Substitutions in a Three-Letter Notation: A Minibinder Against a CC_3452 Family Protein from *Sphingomonas*

The target was a CC_3452 family protein from *Sphingomonas*, and the binder was a minibinder of 93 residues.

Target sequence: MTRFLFVAAASLFATPALASSYSATLGTTSTTPRIMGKDIAWSCDAGRCTGKTETSRPVVLCQDLARRAGTVARFLVDGRPLDSERLGQCNAVAKGARAPLASAN

Starting binder sequence: MEELKRRKLEFLKATDGASAAQVEEALDAFEREARRELRRMLAESSEPDSEARERFIDGVREIVEPALNNMPPSPSQEHFLIGAFFRAQRLAQ

Predicted complex (target, then binder):
């Protein structure tokens, strides 16, 4: 009887997903201290917001914050800033970014 | 949403100075109430389900955000409030 339990390749451990830290500098200092985003809870002080989450893409998190709090002057992902292109994509949806021309929709 | 808003005070009292396990028990209880409310809103609403789900999430946000911003919670109460919102968000997905 040399049959042994097959080695369970439990190598795919149920490790907890690692949260990333996000920080944002807003174009305003006038926000509530806590902003509940789609996938992140923001703590804000003097126009600087921080939060942690395991899910979502950085540009999506930035856009959600911008919709709620307006222009995002700087957005960091684990201390690394979004480049100008991605920051521009974020601010395209910022509160007040809509172009409400009276002539057309 | 009035029942969830009423129950918020009970949950905040129960979670003040609570252990992580006690917070999880409160979150489980909140989730049961929230699921019941979501089902009620979906059944009673004439609007599309996606709109009712958005209204549900916004309603829970309106319960949670003021408690976080206007009545500084203890750390375990904060854990409950943030957890409650994300539990409700998952329900509505």
């Amino acid at each position: 009887m040399t049959r042994f339990l097959f080695v369970a390749a439990a190598s795919l451990f149920a490790t907890p997903a690692l949260a990333s830290s996000y920080s944002a500098t807003l174009g305003t200092t006038s926000t509530t201290p806590r902003i509940m985003g789609k996938d992140i809870a923001w703590s804000c002080d003097a126009g600087r917001c921080t939060g942690k989450t395991e899910t979502s893409r950085p540009v999506v998190l930035c856009q959600d914050l911008a919709r709620r709090a307006g222009t995002v002057a700087r957005f960091l992902v684990d201390g690394r800033p979004l480049d100008s292109e991605r920051l521009g994509q974020c601010n395209a949806v910022a509160k007040g970014a809509r172009a409400p021309l009276a002539s057309a929709n | 949403m009035e029942e969830l808003k009423r129950r918020k005070l009970e949950f905040l009292k129960a979670t003040d100075g609570a252990s992580a396990a006690q917070v999880e028990e409160a979150l489980d209880a909140f989730e049961r109430e929230a699921r019941r409310e979501l089902r009620r809103m979906l059944a009673e609403s004439s609007e599309p389900d996606s709109e009712a789900r958005e209204r549900f999430i916004d309603g829970v946000r309106e319960i949670v955000e003021p408690a976080l911003n206007n009545m500084p919670p203890s750390p375990s109460q904060e854990h409950f409030l943030i957890g409650a919102f994300f539990r409700a968000q998952r329900l509505a997905q």

All structures and all effects on binding described here were computed by a structure prediction model; none was measured in a laboratory.

1. The first variant carried glutamate in place of Arg61, in helix 3 of the binder. Arg61 had hydrogen-bonded through its side chain to the backbone of the target's Met36, although it also lay close to the like-charged Arg68 of the target. The model estimated that the substitution greatly diminished binding, and the starting design remained the current lead. The interface was no longer placed with confidence, so no contacts could be assigned to Glu61. Reversing the charge removed the likeness to Arg68, yet this did not compensate; the hydrogen bond to Met36 was probably the more important feature.

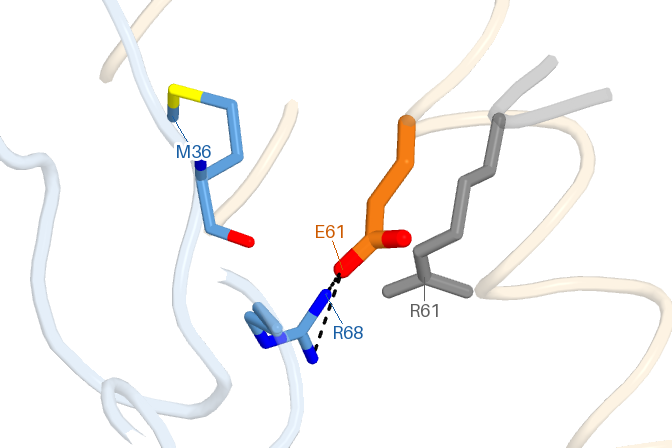
Close-up of glutamate (orange) in place of Arg61 (gray), with target residues Met36 and Arg68 in blue. The close-ups each come from a single predicted structure, whose polar contacts are dashed; a bond that most other predictions lack is treated as absent in the text.

2. The next variant placed serine at Glu65, one helical turn beyond Arg61. The glutamate side chain had hydrogen-bonded to the backbone of the target's Met36 and had also lain against that residue. After the substitution, the predicted affinity for the target was far lower, and the lead was unchanged. No reliable position was predicted for Ser65 at the interface. Serine is polar but much shorter than glutamate, and it may have been too small to maintain both contacts.

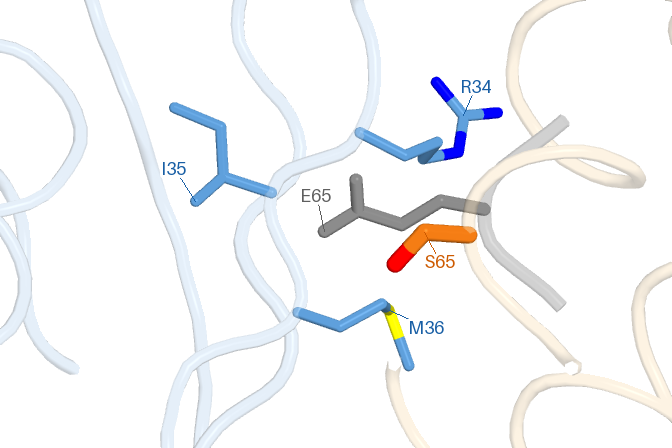
Close-up of serine (orange) in place of Glu65 (gray), with target residues Arg34, Ile35 and Met36 in blue.

3. Glutamate was then introduced in place of Gln89, in helix 4. Gln89 had rested against the target's Lys38 and hydrogen-bonded to Asp39. The predicted consequence was much stronger binding, and the variant became the current lead. Glu89 hydrogen-bonded to the backbone of Asp39, but its negative charge now lay near that of Asp39, and the former contact with Lys38 was no longer listed. These changes do not readily explain so large a gain.

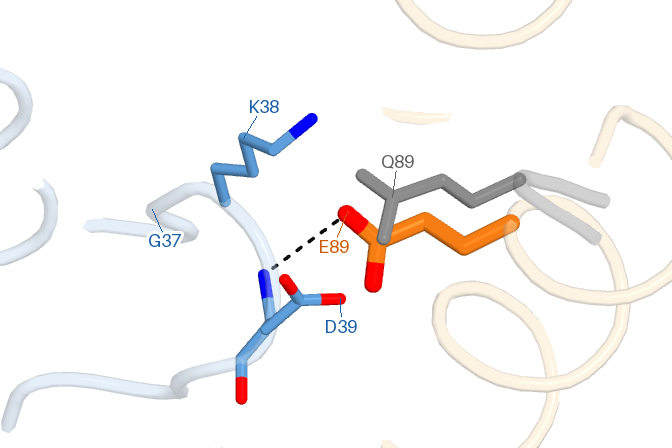
Close-up of glutamate (orange) in place of Gln89 (gray), with target residues Gly37, Lys38 and Asp39 in blue.

4. With Glu89 retained, leucine was substituted for Lys8 in helix 1. Lys8 had no steady contact with the target. Predicted binding was down against the current lead, which therefore stood. Leu8 also made no steady contact, while elsewhere the binder's Val64 came to lie against Met36 and Glu89 against Lys38. Since contacts were gained rather than lost, the interface offers no explanation for the decline.

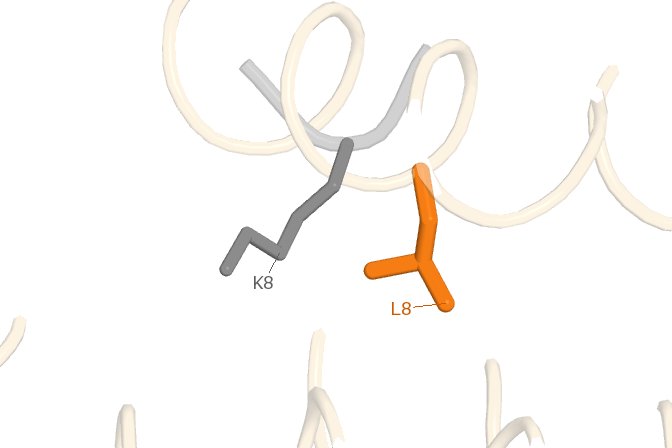
Close-up of leucine (orange) in place of Lys8 (gray), with the old binder laid onto the new pose and no target residue near enough to be drawn.

5. Position 65 was varied again, this time with proline in place of Glu65, which still hydrogen-bonded to the backbone of Met36 and lay against its side chain. Given this substitution, the binder was expected to bind the target far worse, and the lead was kept. The new interface could not be modelled with confidence. Proline lacks the polar side chain of glutamate and is generally disfavoured within a helix; either property may have contributed.

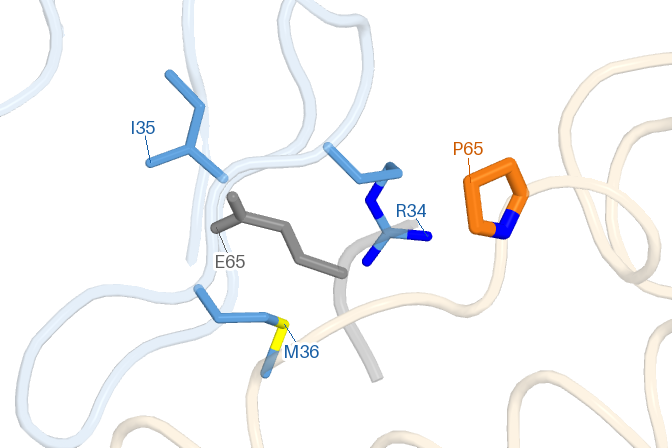
Close-up of proline (orange) in place of Glu65 (gray), laid onto the earlier design's pose, with target residues Arg34, Ile35 and Met36 in blue.

6. Glycine replaced Ser46, a loop residue of the binder with no steady contact with the target. The model estimated that the substitution left binding about the same, and it was not carried forward. Gly46 likewise made no steady contact. The result is consistent with a position remote from the interface, where loss of a small polar side chain had little consequence.

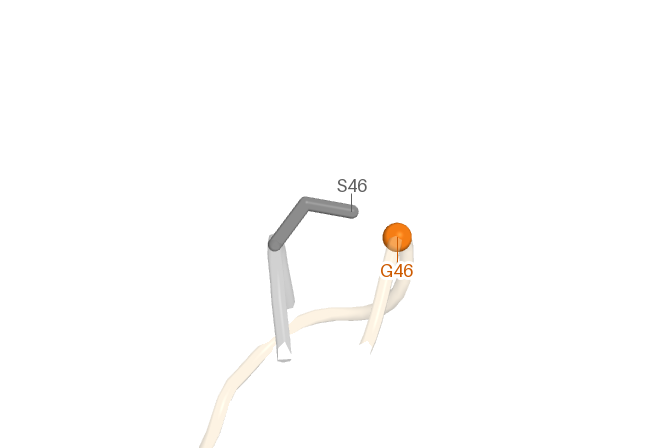
Close-up of glycine (orange) in place of Ser46 (gray), with no target residue near enough to be drawn.

7. Four substitutions were combined in helix 4: valine for Glu78, tyrosine for Phe85, asparagine for Phe86 and serine for Glu89. Glu78 had formed a salt bridge with the target's Arg34, Phe85 had lain against Met36, and Phe86 had covered Asp39, Ile40 and Ala41. Glu89 had hydrogen-bonded to the backbone of Asp39. After these changes, the predicted affinity was far lower, and the lead remained in place. None of the four new residues had a dependable modelled position. Loss of the charge pair and of aromatic surface may both have mattered, but the combination does not separate them.

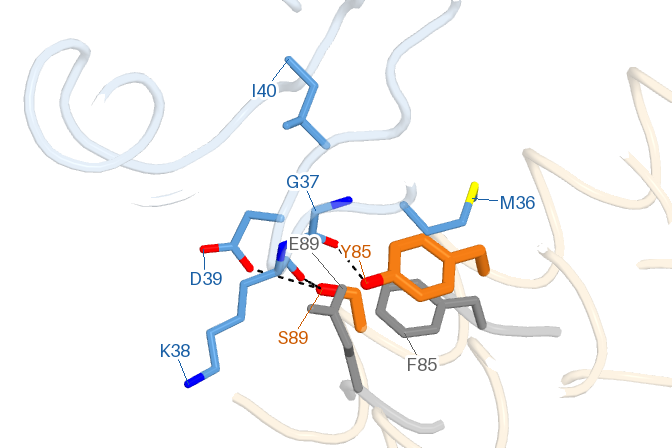
Close-up of tyrosine in place of Phe85 and serine in place of Glu89 (new orange, old gray), with target residues Met36, Gly37, Lys38, Asp39 and Ile40 in blue.

8. Leucine was next placed at Arg61. In the current lead, this arginine hydrogen-bonded to the backbone of Met36 and lay against both Met36 and Arg68, despite the like charge of the latter. The predicted consequence was severely weakened binding, so the arginine was retained. No trustworthy contacts were obtained for Leu61. Leucine is hydrophobic and cannot form a side-chain hydrogen bond, which probably left the polar backbone of Met36 without its partner.

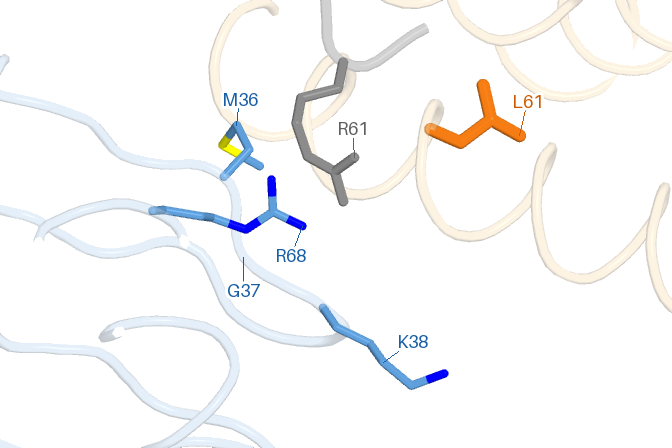
Close-up of leucine (orange) in place of Arg61 (gray), laid onto the earlier design's pose, with target residues Met36, Gly37, Lys38 and Arg68 in blue.

9. Aspartate was substituted for Pro66, a helix 3 residue without steady contact with the target. Predicted binding was up against the current lead, and the variant replaced it. Asp66 itself made no steady contact, though Val64 of the binder now lay against Met36. The benefit may have been indirect: proline often fits poorly within a helix, and its removal could have favoured the binder's own fold.

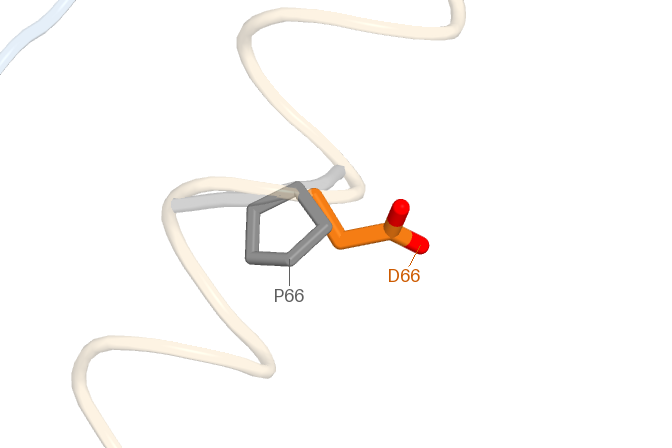
Close-up of aspartate (orange) in place of Pro66 (gray), with no target residue near enough to be drawn.

10. With Asp66 now included, valine replaced Ala52 in helix 3. Ala52 had no steady contact with the target. The substituted binder was expected to bind the target about as well as before, and the lead did not change. Val52 also stayed clear of the target, so a modest increase in hydrophobic size here appeared to be tolerated.

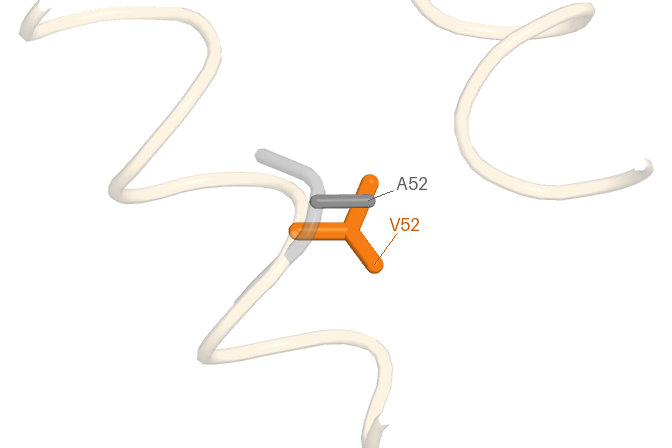
Close-up of valine (orange) in place of Ala52 (gray), with no target residue near enough to be drawn.

11. A further variant combined leucine for Lys8, valine for Ala52, leucine for Ile57 and alanine for Glu89. Of the residues replaced, only Glu89 had touched the target, with its hydrogen bond to the backbone of Asp39 and its like charge nearby. The model estimated that the four changes together improved binding, and all were carried forward in the new lead. Leu57 and Phe86 now lay against Lys38, Arg90 formed a salt bridge with Asp39, and Ala89 made only slight contact with Lys38; Val64 lost its contact with Met36. Removing the negative charge at position 89 may have eased repulsion from Asp39, but the gain cannot be assigned to any one substitution.

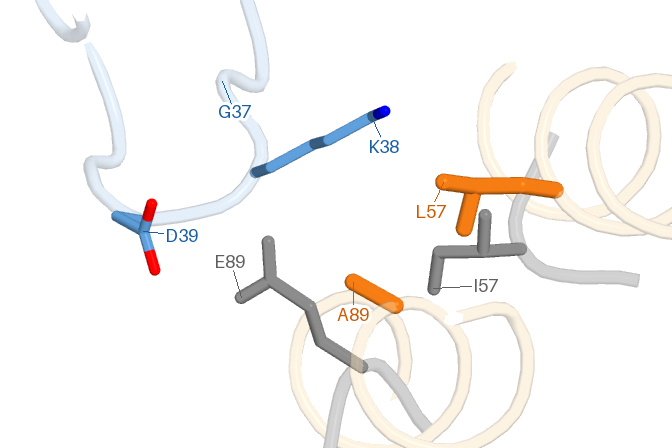
Close-up of alanine in place of Glu89 and leucine in place of Ile57 (new orange, old gray), with target residues Gly37, Lys38 and Asp39 in blue.

12. Four substitutions were then made in this lead: tyrosine for Arg61, methionine for Val64, isoleucine for Leu68 and methionine for Phe85. Arg61 hydrogen-bonded to the backbone of Met36 and lay against Arg68. Leu68 contacted Arg34 and Met36, Phe85 contacted Met36, and Val64 touched Met36 only lightly. After the substitutions, the predicted affinity was far lower, and the lead was kept. The interface could not be placed reliably. Loss of the arginine may have been sufficient, given the earlier single changes there, but this variant does not isolate it.

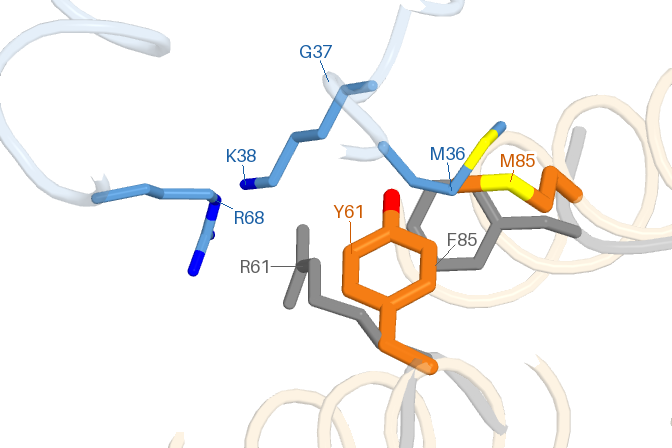
Close-up of tyrosine in place of Arg61 and methionine in place of Phe85 (new orange, old gray), laid onto the earlier design's pose, with target residues Met36, Gly37, Lys38 and Arg68 in blue.

13. Another combination placed tyrosine at Arg61, serine at Ile82, tryptophan at Phe86 and aspartate at Ala89. Besides the contacts of Arg61, Ile82 had lain against Met36 and Ala41, and Phe86 had spanned Met36, Lys38, Asp39 and Ile40. Ala89 had only grazed Lys38. The predicted consequence was a large loss of binding, with no change of lead. No new contact was modelled with confidence. Polar serine at a hydrophobic contact and a renewed negative charge near Asp39 are plausible liabilities, though their shares are unknown.

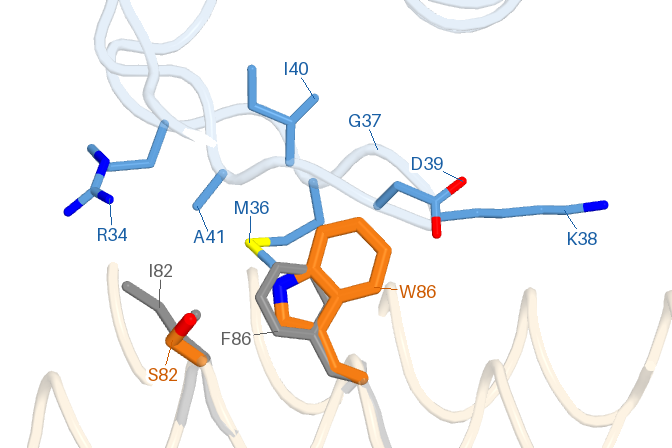
Close-up of tryptophan in place of Phe86 and serine in place of Ile82 (new orange, old gray), laid onto the earlier design's pose, with target residues Arg34, Met36, Gly37, Lys38, Asp39, Ile40 and Ala41 in blue.

14. Lysine was substituted for Arg53, a helix 3 residue with no steady contact with the target. Predicted binding was essentially level with the current lead, and the substitution was not adopted. Lys53 also made no steady contact. The positive charge was preserved at a position away from the interface, which fits the absence of an effect.

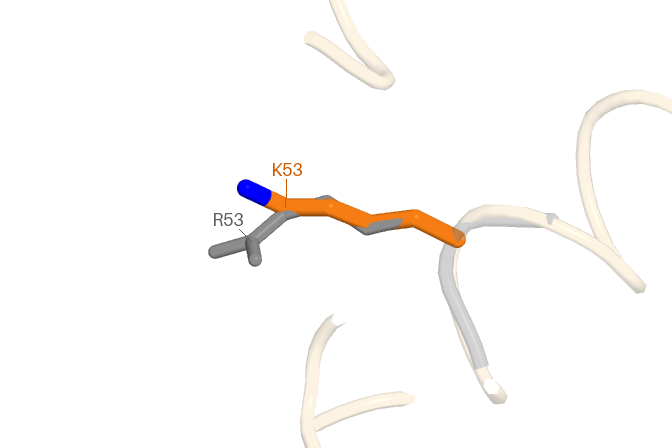
Close-up of lysine (orange) in place of Arg53 (gray), with no target residue near enough to be drawn.

15. Aspartate was tested alone in place of Phe85, whose aromatic ring lay against Met36 of the target. With this substitution, the binder was expected to bind far worse, and Phe85 was retained. Asp85 could not be placed with confidence. A small, charged side chain is a poor substitute for a large hydrophobic one beside methionine, and this probably accounts for much of the loss.

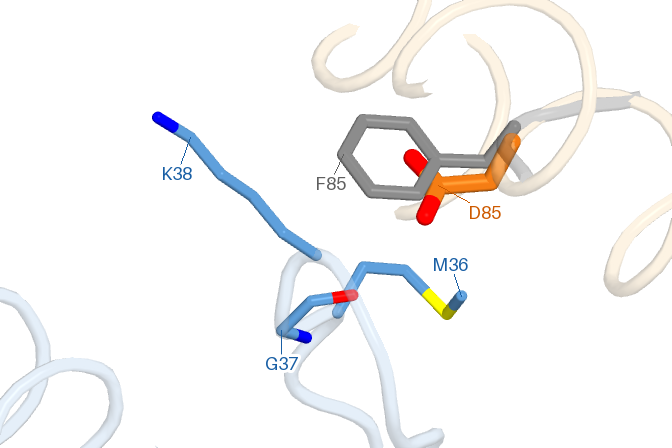
Close-up of aspartate (orange) in place of Phe85 (gray), laid onto the earlier design's pose, with target residues Met36, Gly37 and Lys38 in blue.

16. Proline replaced Phe86, which lay against Met36, Lys38, Asp39 and Ile40. The model estimated that binding was greatly diminished, and the lead stood. Here the new contacts could be examined: Pro86 retained only a faint touch on Lys38, Ile82 lost Met36, and Arg90 lost its salt bridge with Asp39. Val64 gained contact with Met36, and Phe85 with Gly37, without offsetting the loss. Proline's smaller, non-aromatic side chain probably could not cover the same surface.

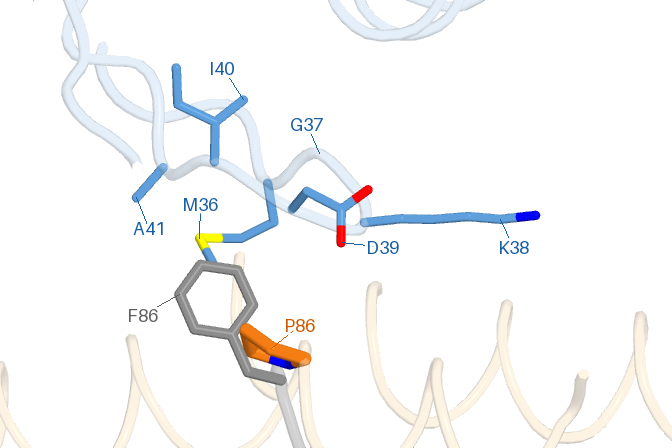
Close-up of proline (orange) in place of Phe86 (gray), with target residues Met36, Gly37, Lys38, Asp39, Ile40 and Ala41 in blue.

17. Tyrosine for Arg61, methionine for Ile82, tryptophan for Phe85 and alanine for Phe86 were introduced together. The replaced residues supplied the hydrogen bond to Met36 and much of the hydrophobic contact with Met36 through Ala41. After these substitutions, the predicted affinity was far lower, and none was retained. The altered interface was not resolved with confidence. Alanine offers far less surface than phenylalanine, but the simultaneous loss of Arg61 prevents a firm attribution.

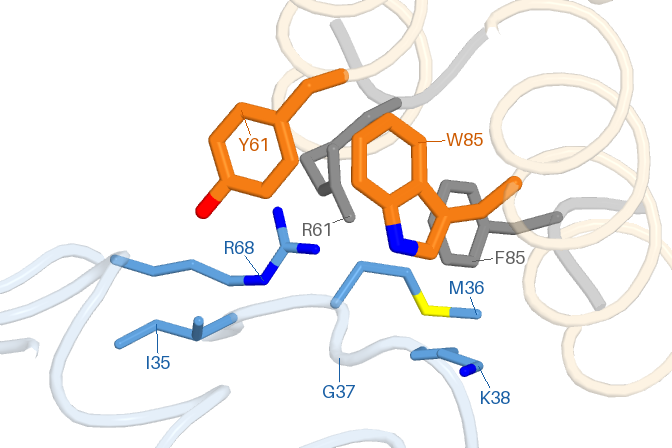
Close-up of tryptophan in place of Phe85 and tyrosine in place of Arg61 (new orange, old gray), with target residues Ile35, Met36, Gly37, Lys38 and Arg68 in blue.

18. Asparagine was tested alone in place of Phe86, with its broad contact across Met36, Lys38, Asp39 and Ile40. The predicted consequence was markedly weaker binding, and the lead was unchanged. Asn86 kept only marginal contact with Lys38, and Leu57 lost its own contact with that residue, while Val64 gained Met36. The smaller, polar side chain probably could not replace the hydrophobic surface of phenylalanine.

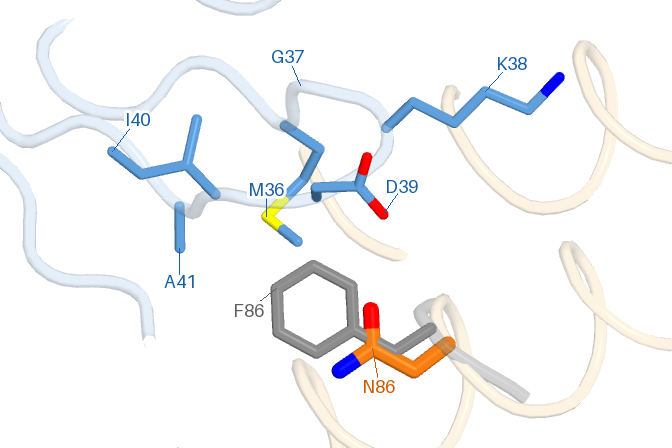
Close-up of asparagine (orange) in place of Phe86 (gray), with target residues Met36, Gly37, Lys38, Asp39, Ile40 and Ala41 in blue.

19. Alanine was substituted for Glu65, which still hydrogen-bonded to the backbone of Met36 and lay against that residue. Predicted binding was far down against the current lead, which was retained. No dependable contacts were modelled for Ala65. Alanine is compatible with a helix but lacks the length and polar group of glutamate, so loss of the side-chain interactions is the likely reason.

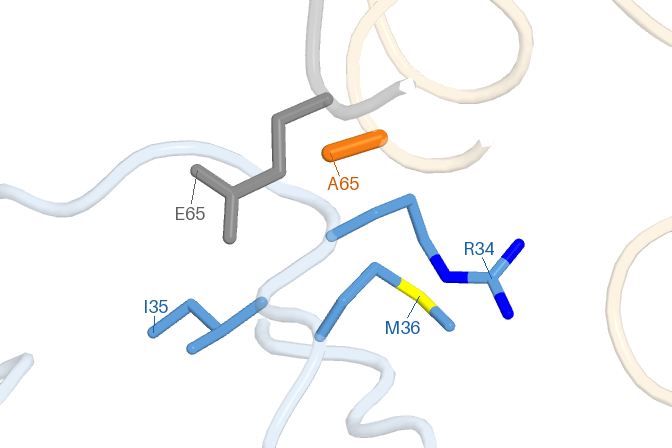
Close-up of alanine (orange) in place of Glu65 (gray), with target residues Arg34, Ile35 and Met36 in blue.

The best design overall was therefore the variant of paragraph 11. It differed from the starting binder by Leu8, Val52, Leu57, Asp66 and Ala89, and its predicted binding was far stronger.

Final binder sequence: MEELKRRLLEFLKATDGASAAQVEEALDAFEREARRELRRMLAESSEPDSEVRERFLDGVREIVEDALNNMPPSPSQEHFLIGAFFRAARLAQ

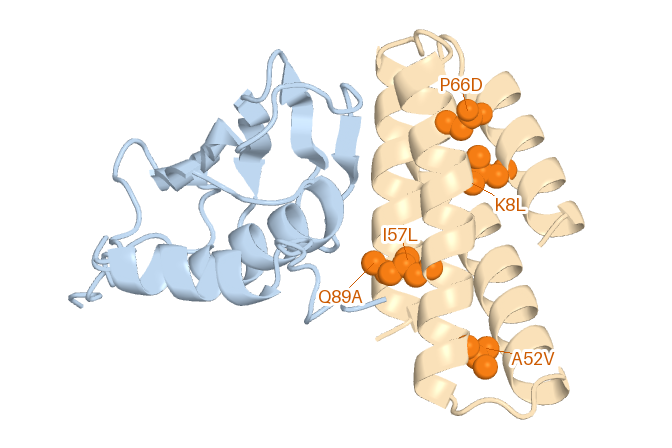
The whole final complex, with the target in pale blue, the binder in pale orange and the side chains that differ from the start as orange spheres.

The predictions favor a binder that grips the target's segment from Thr32 to Ala41, with Met36 at its centre. In helix 3, position 61 called for arginine and position 65 for glutamate: both hydrogen-bonded to the backbone of Met36, and every replacement tested alone at either position was predicted to be far worse. In helix 4, positions 85 and 86 called for large, hydrophobic aromatic side chains; aspartate at the former, and proline or asparagine at the latter, were strongly disfavored. Leu68 and Ile82 supplied further hydrophobic contact, and Glu78 paired with the target's Arg34, but these three were altered only in combinations, so their separate importance remains uncertain. Asn69, which hydrogen-bonded to the backbone of Arg34, and Arg90, which paired with Asp39, were never varied.

Position 89 was less clear. Glutamate was favored over glutamine, yet alanine later formed part of an improved combination. Away from the interface, aspartate was preferred to proline at position 66, while positions 46, 52 and 53 tolerated the single changes tested. Leucine at position 8 was unfavorable alone but acceptable in the improved combination. The predictions thus advise preserving the polar contacts to Met36 and the aromatic surface beside it, and avoiding small, polar or helix-disrupting replacements at those positions.